Reading a nanobody interface on a DUF4224 domain-containing protein

The target is a DUF4224 domain-containing protein from Gammaproteobacteria, possibly one domain of a longer chain. The binder is a nanobody of 120 residues. Nothing described here has been made or tested in a laboratory: the structures and the binding outcomes are all computed. Residues are numbered sequentially along each chain as shown, not by an antibody scheme.

Target sequence: MANSSVLSCEELRTITGYQRAADIERCLVEQGVTVFRGRLGPWTTLDLINKAGGLTPQAQNDNVYDPDTIL

Starting design: QVQLQESGGGLVQAGGSLRLSCAASGSIFILVEADWDRQAPGKQRELVATIDSSGSTYYADSVKGRFTISRDNAKNTVYLQMNSLKPEDTAVYYCNAFALLSEDYVENYWGQGTQVTVSS

In silico complex, binder last:
């Protein structure tokens, strides 16, 4: 079996775009990813993400293009 | 199954240093997160320090700046460097770890503890 890469809470902050533990956990669980609760926050593995079919970040993107805006 | 064995405890004078080790052994596993807890006689067990798989750490306020948790993944070993020891650090120190045993199976393990005694 291939080694599963453990993804820490800090790595999940980068991947999901969420900062709060509850938001990270909800993002993963809503997409079918098994998540574990560590003392420093939620964590999972790359294998579990792949088993769920991948993971789509849910954080808002501030890059709203408005053609009427002058910089 | 995983077994945790603490070592490095002993008697030390105030101001001294000790380094605790927690060696994890057993069948196939990945050590995910490890803690050092302590329990003084007549007191509740308290969290001292935590380290996760990325090396991120947490310390109780009572030990910040004096204690350092670290890990060596090649040896499956977790360390607690304890500097500037005080009599109030006297306790049994326990290693606690979460180990990934298979794709989605995690177990929590405790060592049997190692005594640290700081004389004044």
């Amino acid at each position: 079996m291939a080694n599963s890469s453990v993804l820490s809470c800090e790595e999940l902050r980068t991947i999901t775009g969420y900062q709060r533990a509850a938001d990270i956990e909800r993002c993963l669980v809503e997409q079918g990813v098994t998540v574990f609760r560590g003392r420093l926050g939620p964590w999972t593995t790359l294998d579990l993400i792949n088993k769920a079919g991948g993971l789509t970040p849910q954080a808002q993107n501030d890059n709203v293009y408005d053609p009427d805006t002058i910089l | 199954q995983v077994q945790l064995q603490e070592s490095g405890g002993g008697l030390v004078q105030a101001g001294g240093s000790l380094r605790l080790s927690c060696a994890a052994s057993g069948s196939i596993f990945i050590l995910v997160e490890a803690d050092w807890d302590r329990q003084a006689p007549g007191k509740q067990r308290e969290l001292v320090a935590t380290i996760d798989s990325s090396g991120s750490t947490y310390y109780a306020d009572s030990v910040k700046g004096r204690f350092t948790i670290s890990r060596d993944n090649a040896k499956n070993t977790v360390y607690l460097q304890m500097n500037s020891l005080k009599p109030e650090d006297t306790a049994v120190y326990y290693c606690n770890a979460f180990a990934l045993l298979s794709e989605d199976y995690v177990e929590n393990y405790w060592g049997q503890g190692t005594q640290v005694t700081v004389s004044s």

In its modelled pose, the starting nanobody lies against the target's strand residues F36, R37, G38 and W43, the loop residues R39 and L40 that follow G38, and a loop near the N-terminus that includes V6 and S8. All three CDRs take part. In CDR1, V32 packs against V6 and W43, while E33 packs against G38 and R39 and hydrogen-bonds to the backbone of R39. R39 is the busiest target residue: D35 in CDR1 and D37 in the framework both form salt bridges with it, and framework L47 packs against it too. In CDR2, T50 and D52 rest on L40, S53 touches V6, and S54 hydrogen-bonds to S8. In CDR3, V106 packs against F36 and W43, and E103 lies along K51. This design is the first baseline. Each trial below changes the baseline of the moment, and a substitution is kept only when the result is predicted to bind better.

Trial 1. Introduced into the baseline, F98Q is predicted to produce a gain in binding to the target. Position 98 is in CDR3, and the original phenylalanine makes no steady contact with the target. The glutamine packs against the target's W43, hydrogen-bonds to it, and also hydrogen-bonds to the backbone of R37. A likely reason is that a polar side chain can satisfy hydrogen-bonding groups here that phenylalanine cannot. Q98 is carried forward.

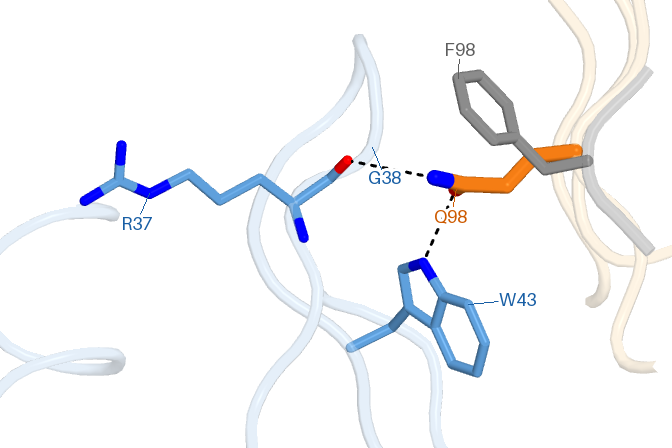
Close-up of F98Q, with the old side chain in gray, the new one in orange, and the target's R37, G38 and W43 in blue. In every panel, a dashed line is a polar contact in that particular model; a bond that most other predictions lack is treated as absent in the text.

Trial 2. Against the target, V32Y makes for a far worse binder, by prediction. V32 sits in CDR1, packed against the target's V6 and W43. With tyrosine in its place, the model no longer settles on a trustworthy pose, so no new contacts can be read. Tyrosine is much larger than valine and carries a hydroxyl, and the space beside V6 and W43 may not accommodate it. The baseline keeps V32.

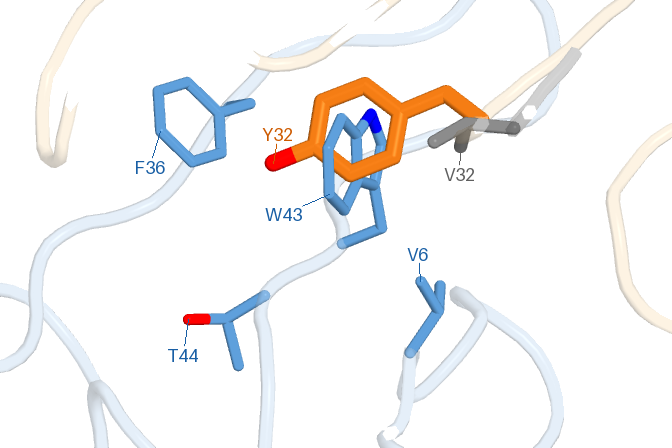
Close-up of V32Y, the variant laid onto the earlier design's pose, with the target's V6, F36, W43 and T44.

Trial 3. Computed for I28S: tighter binding to the target. The contacts do not explain this one. Position 28, near the start of CDR1, has no steady contact with the target as isoleucine and none as serine. Any benefit must be indirect, and the model does not show its route. S28 joins the baseline.

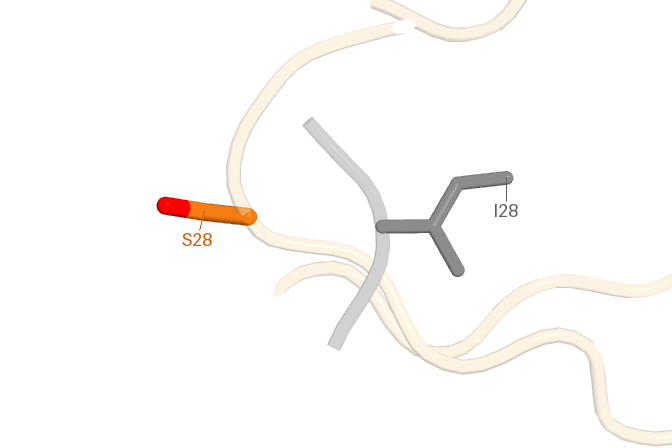
Close-up of I28S, the old binder laid onto the new pose, with no target residue close enough to be drawn.

Trial 4. Once E33I is made, the binder is expected to grip the target more loosely than the baseline does. In the baseline, E33 packs against the target's G38 and R39 and hydrogen-bonds to the backbone of R39 and L40. Isoleucine keeps only the packing against G38. It cannot form side-chain hydrogen bonds, which probably accounts for much of the loss. In the new pose, the binder's E103 also comes near the target's D47, which has the same negative charge. E33 stays.

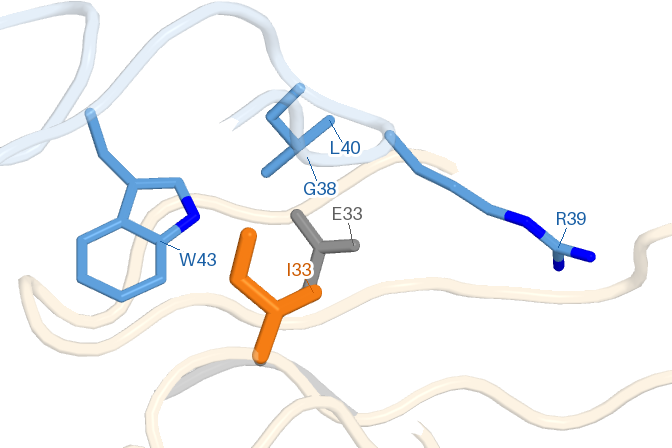
Close-up of E33I, with the target's G38, R39, L40 and W43.

Trial 5. Introduced into the baseline together, V32Y and D104W are predicted to produce a large loss in binding to the target. V32 packs against the target's V6 and W43, while D104, in CDR3, only grazes F36, L48 and K51. With both changed, the model offers no reliable pose. V32Y alone has the same result in trial 2, so the pair is consistent with tyrosine being poorly tolerated at 32. What D104W contributes cannot be separated out. Neither substitution is kept.

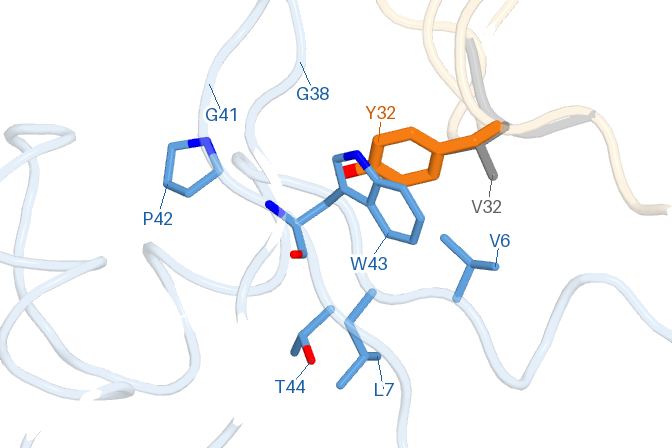
Close-up of V32Y as made in trial 5, the variant laid onto the earlier design's pose, with the target's V6, L7, G38, G41, P42, W43 and T44.

Trial 6. Against the target, I30V and V106I together make for a worse binder, according to the model. In CDR1, I30 packs against the target's M1; the shorter valine leaves that residue and makes only slight contact with V6. In CDR3, isoleucine at 106 keeps valine's packing against F36 and W43. The visible loss is therefore at position 30, but the two were tested only as a pair, and the extra bulk at 106 could also matter. Both positions revert.

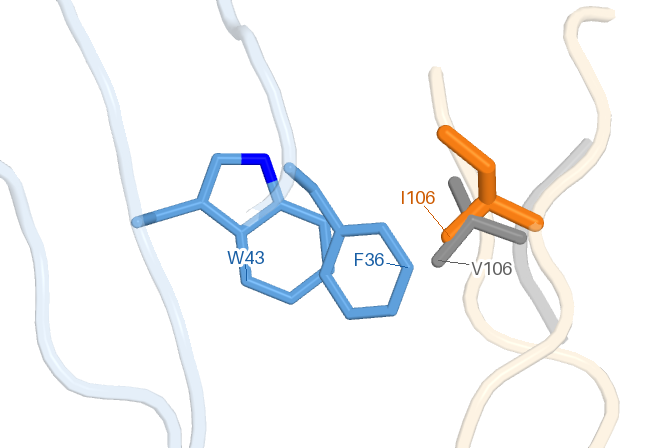
Close-up of V106I, with the target's F36 and W43.

Trial 7. Computed for S56N: essentially unaltered binding to the target. S56, in CDR2, lies at the margin of the interface and makes light contact with the target's L40. Asparagine reaches a little further, lightly touching S8 and E10 as well. Elsewhere, the binder's S54 gains a hydrogen bond to E11, while E33 loses the one to the backbone of L40. These small gains and losses may roughly cancel. The baseline keeps S56.

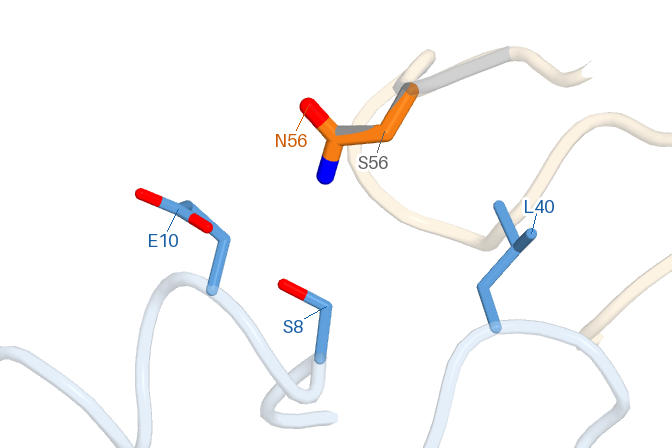
Close-up of S56N, with the target's S8, E10 and L40.

Trial 8. Once D52I and S54G are made together, the binder is expected to grip the target more loosely than the baseline does. Both positions are in CDR2. Isoleucine at 52 still packs against the target's L40, as aspartate does. Glycine at 54 has no side chain and gives up a light contact with S8. Two contacts also vanish elsewhere: E33's hydrogen bond to the backbone of L40, and the packing of the binder's L100 against W43. The loss may come largely from those distant changes, but the pair does not show which substitution causes them. Neither is kept.

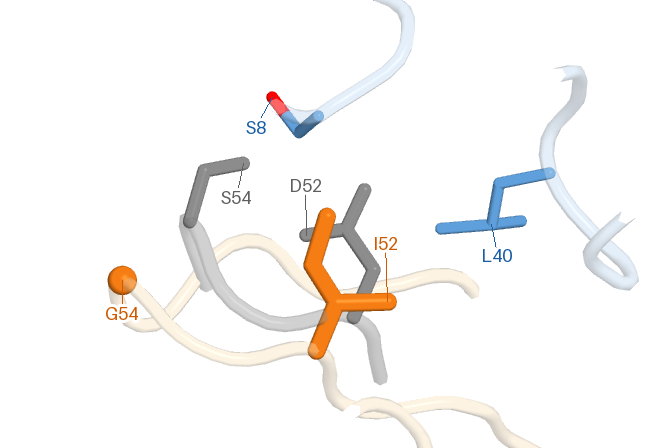
Close-up of D52I and S54G, with the target's S8 and L40.

Trial 9. Introduced into the baseline, D35W is predicted to produce a gain in binding to the target. This is surprising on paper, because D35 forms a salt bridge with the target's R39 and tryptophan cannot. W35 packs against R39 instead. The salt bridge from D37 disappears as well, as does E33's hydrogen bond to the backbone of L40, while E103 gains packing against L48. One inference is that the broad aromatic surface laid against R39 is worth more here than the charge pairing it replaces. W35 is carried forward.

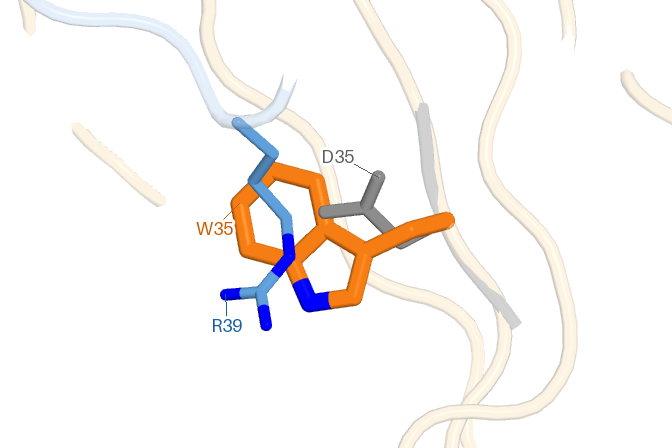
Close-up of D35W, with the target's R39.

Trial 10. Against the target, V106Y makes for a far worse binder, by prediction. V106, in CDR3, packs against the target's F36 and W43, and tyrosine touches the same two residues. The difference lies in the rest of the complex: the whole pose shifts, L47 no longer packs against R39, and E103 no longer packs against L48. The larger side chain probably keeps its own contacts only by displacing its neighbors. V106 stays.

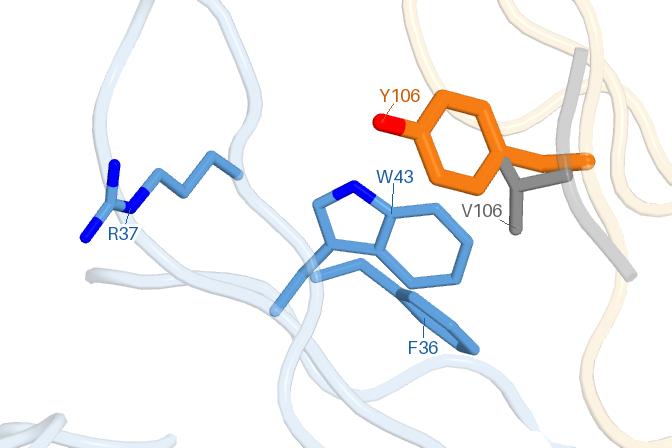
Close-up of V106Y, with the target's F36, R37 and W43.

Trial 11. Computed for E33W: far weaker binding to the target. E33 packs against the target's G38 and R39 and hydrogen-bonds to the backbone of R39. With tryptophan there, no dependable pose emerges. Tryptophan is much bulkier than glutamate and has no negative charge to place near R39; either difference could be responsible. The baseline keeps E33.

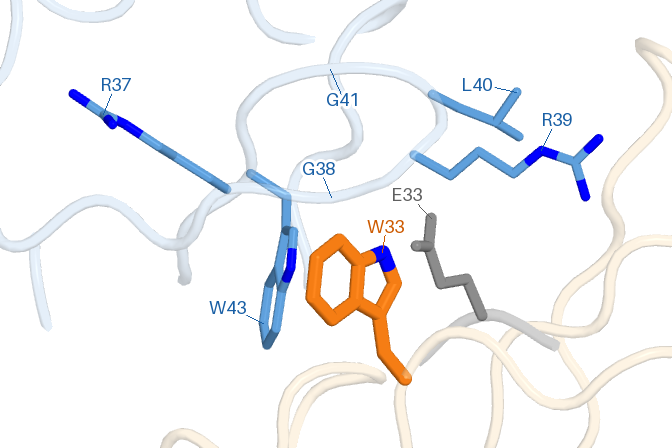
Close-up of E33W, with the target's R37, G38, R39, L40, G41 and W43.

Trial 12. Once E33H is made, the binder is expected to grip the target much more loosely than the baseline does. The contacts at stake are those of trial 11, and again the model cannot place the variant with any certainty. Histidine is polar and can hydrogen-bond, so polarity alone does not seem to be enough at this position. It lacks glutamate's negative charge, which may matter beside R39. E33 stays once more.

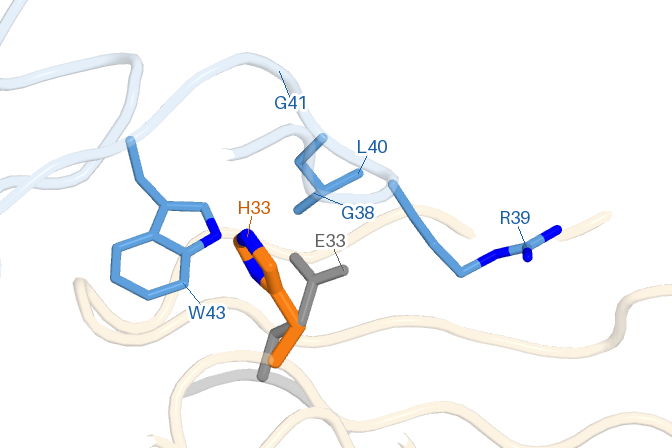
Close-up of E33H, the variant laid onto the earlier design's pose, with the target's G38, R39, L40, G41 and W43.

Trial 13. Introduced into the baseline together, F29L and Q98E are predicted to produce a large loss in binding to the target. In CDR1, F29 only brushes the target's M1, and leucine has no steady contact. In CDR3, glutamate at 98 keeps the packing and hydrogen bond to W43 but loses glutamine's hydrogen bond to the backbone of R37. E103 also stops packing against L48, although E33 regains its bond to the backbone of L40. The missing R37 bond is a plausible contributor, but the contacts look too modest to explain so large a drop, and the two substitutions were not separated. Both are dropped.

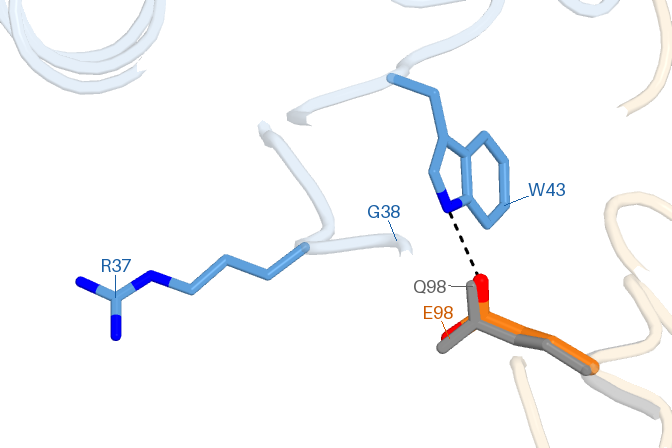
Close-up of Q98E, with the target's R37, G38 and W43.

Trial 14. Against the target, T50V and S54G together make for a better binder, by prediction. Both are in CDR2. T50 packs against the target's L40; valine does the same and also packs against R39. Glycine at 54 keeps the light touch on S8 that serine had, and E33 regains its hydrogen bond to the backbone of L40. Valine is more hydrophobic than threonine, which fits packing against L40, but the gain belongs to the pair. V50 and G54 both enter the baseline.

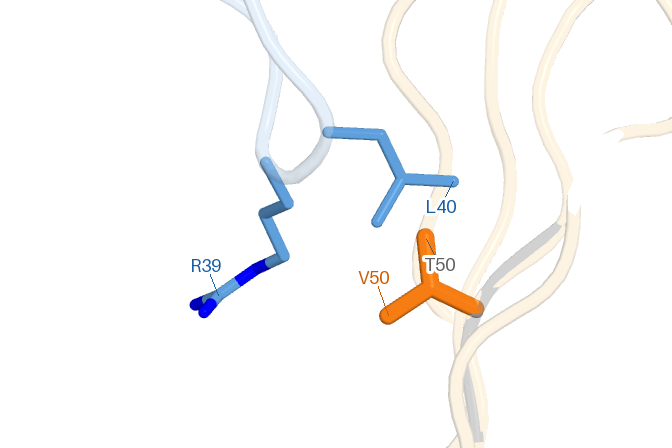
Close-up of T50V, with the target's R39 and L40.

Trial 15. Computed for S56N, now in the newer baseline: binding to the target that is again about unaltered. S56 lightly touches the target's E10 and L40, and asparagine adds only a faint contact with S8. E33 loses its hydrogen bond to the backbone of L40, as it does in trial 7. This position appears to sit too near the edge for such a small change to count for much. S56 remains.

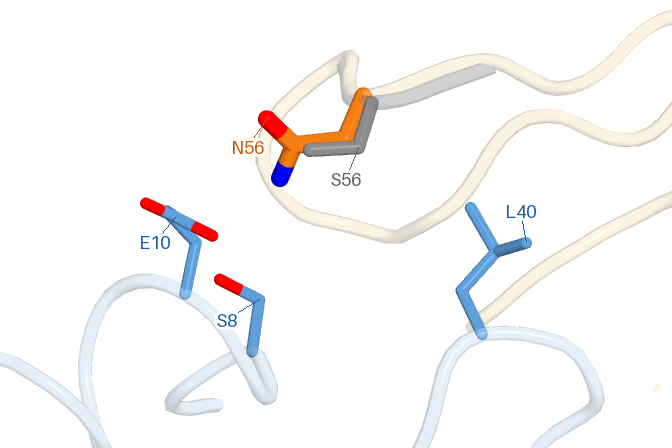
Close-up of S56N in the trial 15 baseline, with the target's S8, E10 and L40.

Trial 16. Once I30T is made, the binder is expected to grip the target about as tightly as the baseline does. In this baseline, I30 in CDR1 packs against the target's A2. Threonine exchanges that packing for a hydrogen bond to the backbone of A2. A hydrophobic contact is traded for a polar one, and the two seem to be worth about the same here. The baseline keeps I30.

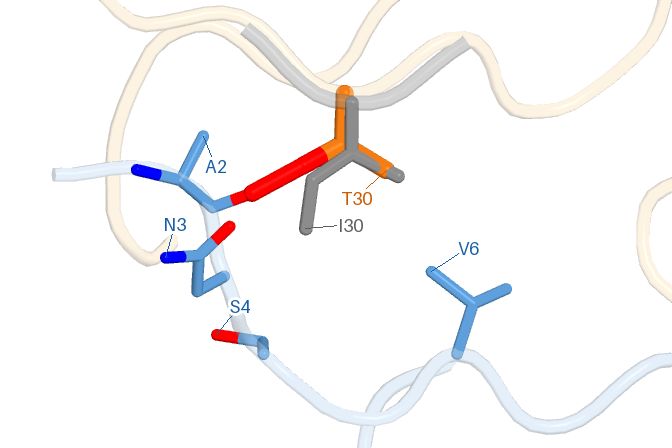
Close-up of I30T, with the target's A2, N3, S4 and V6.

Trial 17. Introduced into the baseline together, W35D and Q98W are predicted to produce a loss in binding to the target. Aspartate at 35 restores the salt bridge with the target's R39 and still packs against it. Tryptophan at 98 loses everything glutamine had: the packing and hydrogen bond to W43, and the hydrogen bond to the backbone of R37. L100 also comes away from W43, and E33 loses its bond to the backbone of L40. The recovered salt bridge evidently does not make up for the rest, though the pair cannot assign shares of the loss. W35 and Q98 stay.

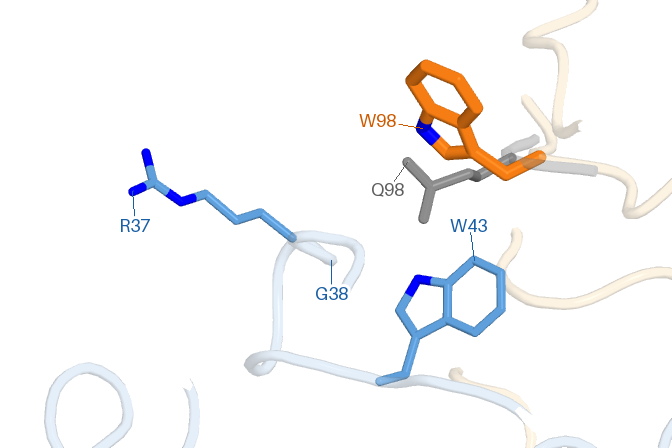
Close-up of Q98W, with the target's R37, G38 and W43.

Trial 18. Against the target, V50E makes for a worse binder, by prediction. V50 packs against the target's R39 and L40. Glutamate keeps the contact with L40 and forms a salt bridge with R39, yet E33 loses its hydrogen bond to the backbone of L40 and Q98 loses its bond to the backbone of R37. A charged side chain is probably a poorer partner for the hydrophobic L40, and the new salt bridge does not compensate. V50 is retained.

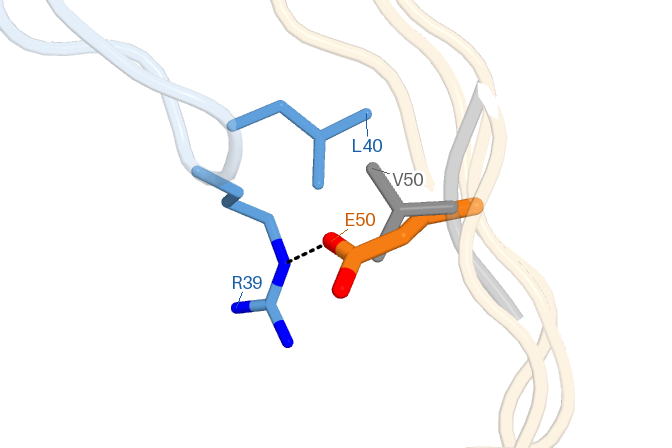
Close-up of V50E, with the target's R39 and L40.

The best design is therefore the baseline left by trial 14. It differs from the starting nanobody by I28S, D35W, T50V, S54G and F98Q, and it is predicted to bind far better than the start.

Final design: QVQLQESGGGLVQAGGSLRLSCAASGSSFILVEAWWDRQAPGKQRELVAVIDSGGSTYYADSVKGRFTISRDNAKNTVYLQMNSLKPEDTAVYYCNAQALLSEDYVENYWGQGTQVTVSS

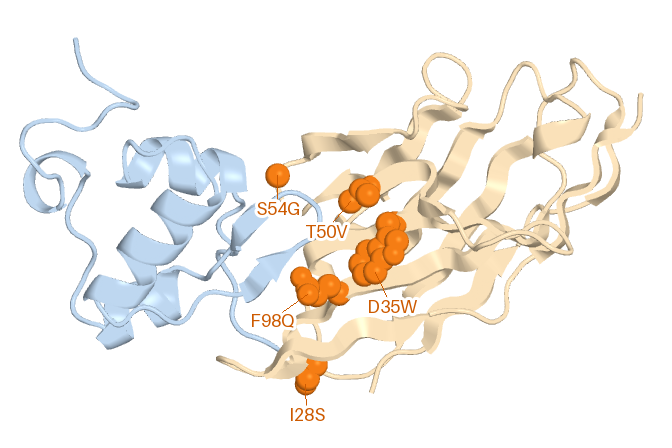
The whole final complex, with the target in pale blue, the binder in pale orange, and the side chains that differ from the start as orange spheres.

What this target wants from a binder, as far as the predictions go, is a close fit around R39, L40 and W43, with a few well-placed polar contacts. At position 33 they favor glutamate, which hydrogen-bonds to the backbone of R39 and L40; isoleucine, tryptophan and histidine all do worse. At 98 they favor glutamine, which serves both W43 and the backbone of R37. Phenylalanine is poorer there, and glutamate and tryptophan appear only in losing pairs. Positions 32 and 106 favor compact, hydrophobic valine against W43 and its neighbors V6 and F36. Tyrosine is strongly disfavored at both, while isoleucine at 106 was tried only alongside another change.

Around R39, the obvious idea of adding negative charge is not reliably rewarded. Tryptophan at 35 is preferred to aspartate, and at 50 valine is preferred to glutamate, even though each acid forms a salt bridge with R39. Valine's advantage over threonine at 50 is less certain, because it arrived together with S54G. That glycine is part of one gain and one loss, so its own effect remains open. Position 30 accepts isoleucine or threonine about equally, and 56 accepts serine or asparagine. The gain from serine at 28 has no visible cause and is best not turned into a rule. What the predictions advise against is bulk where valine already fits, the loss of E33's hydrogen bonds, and a new salt bridge bought at the cost of good packing.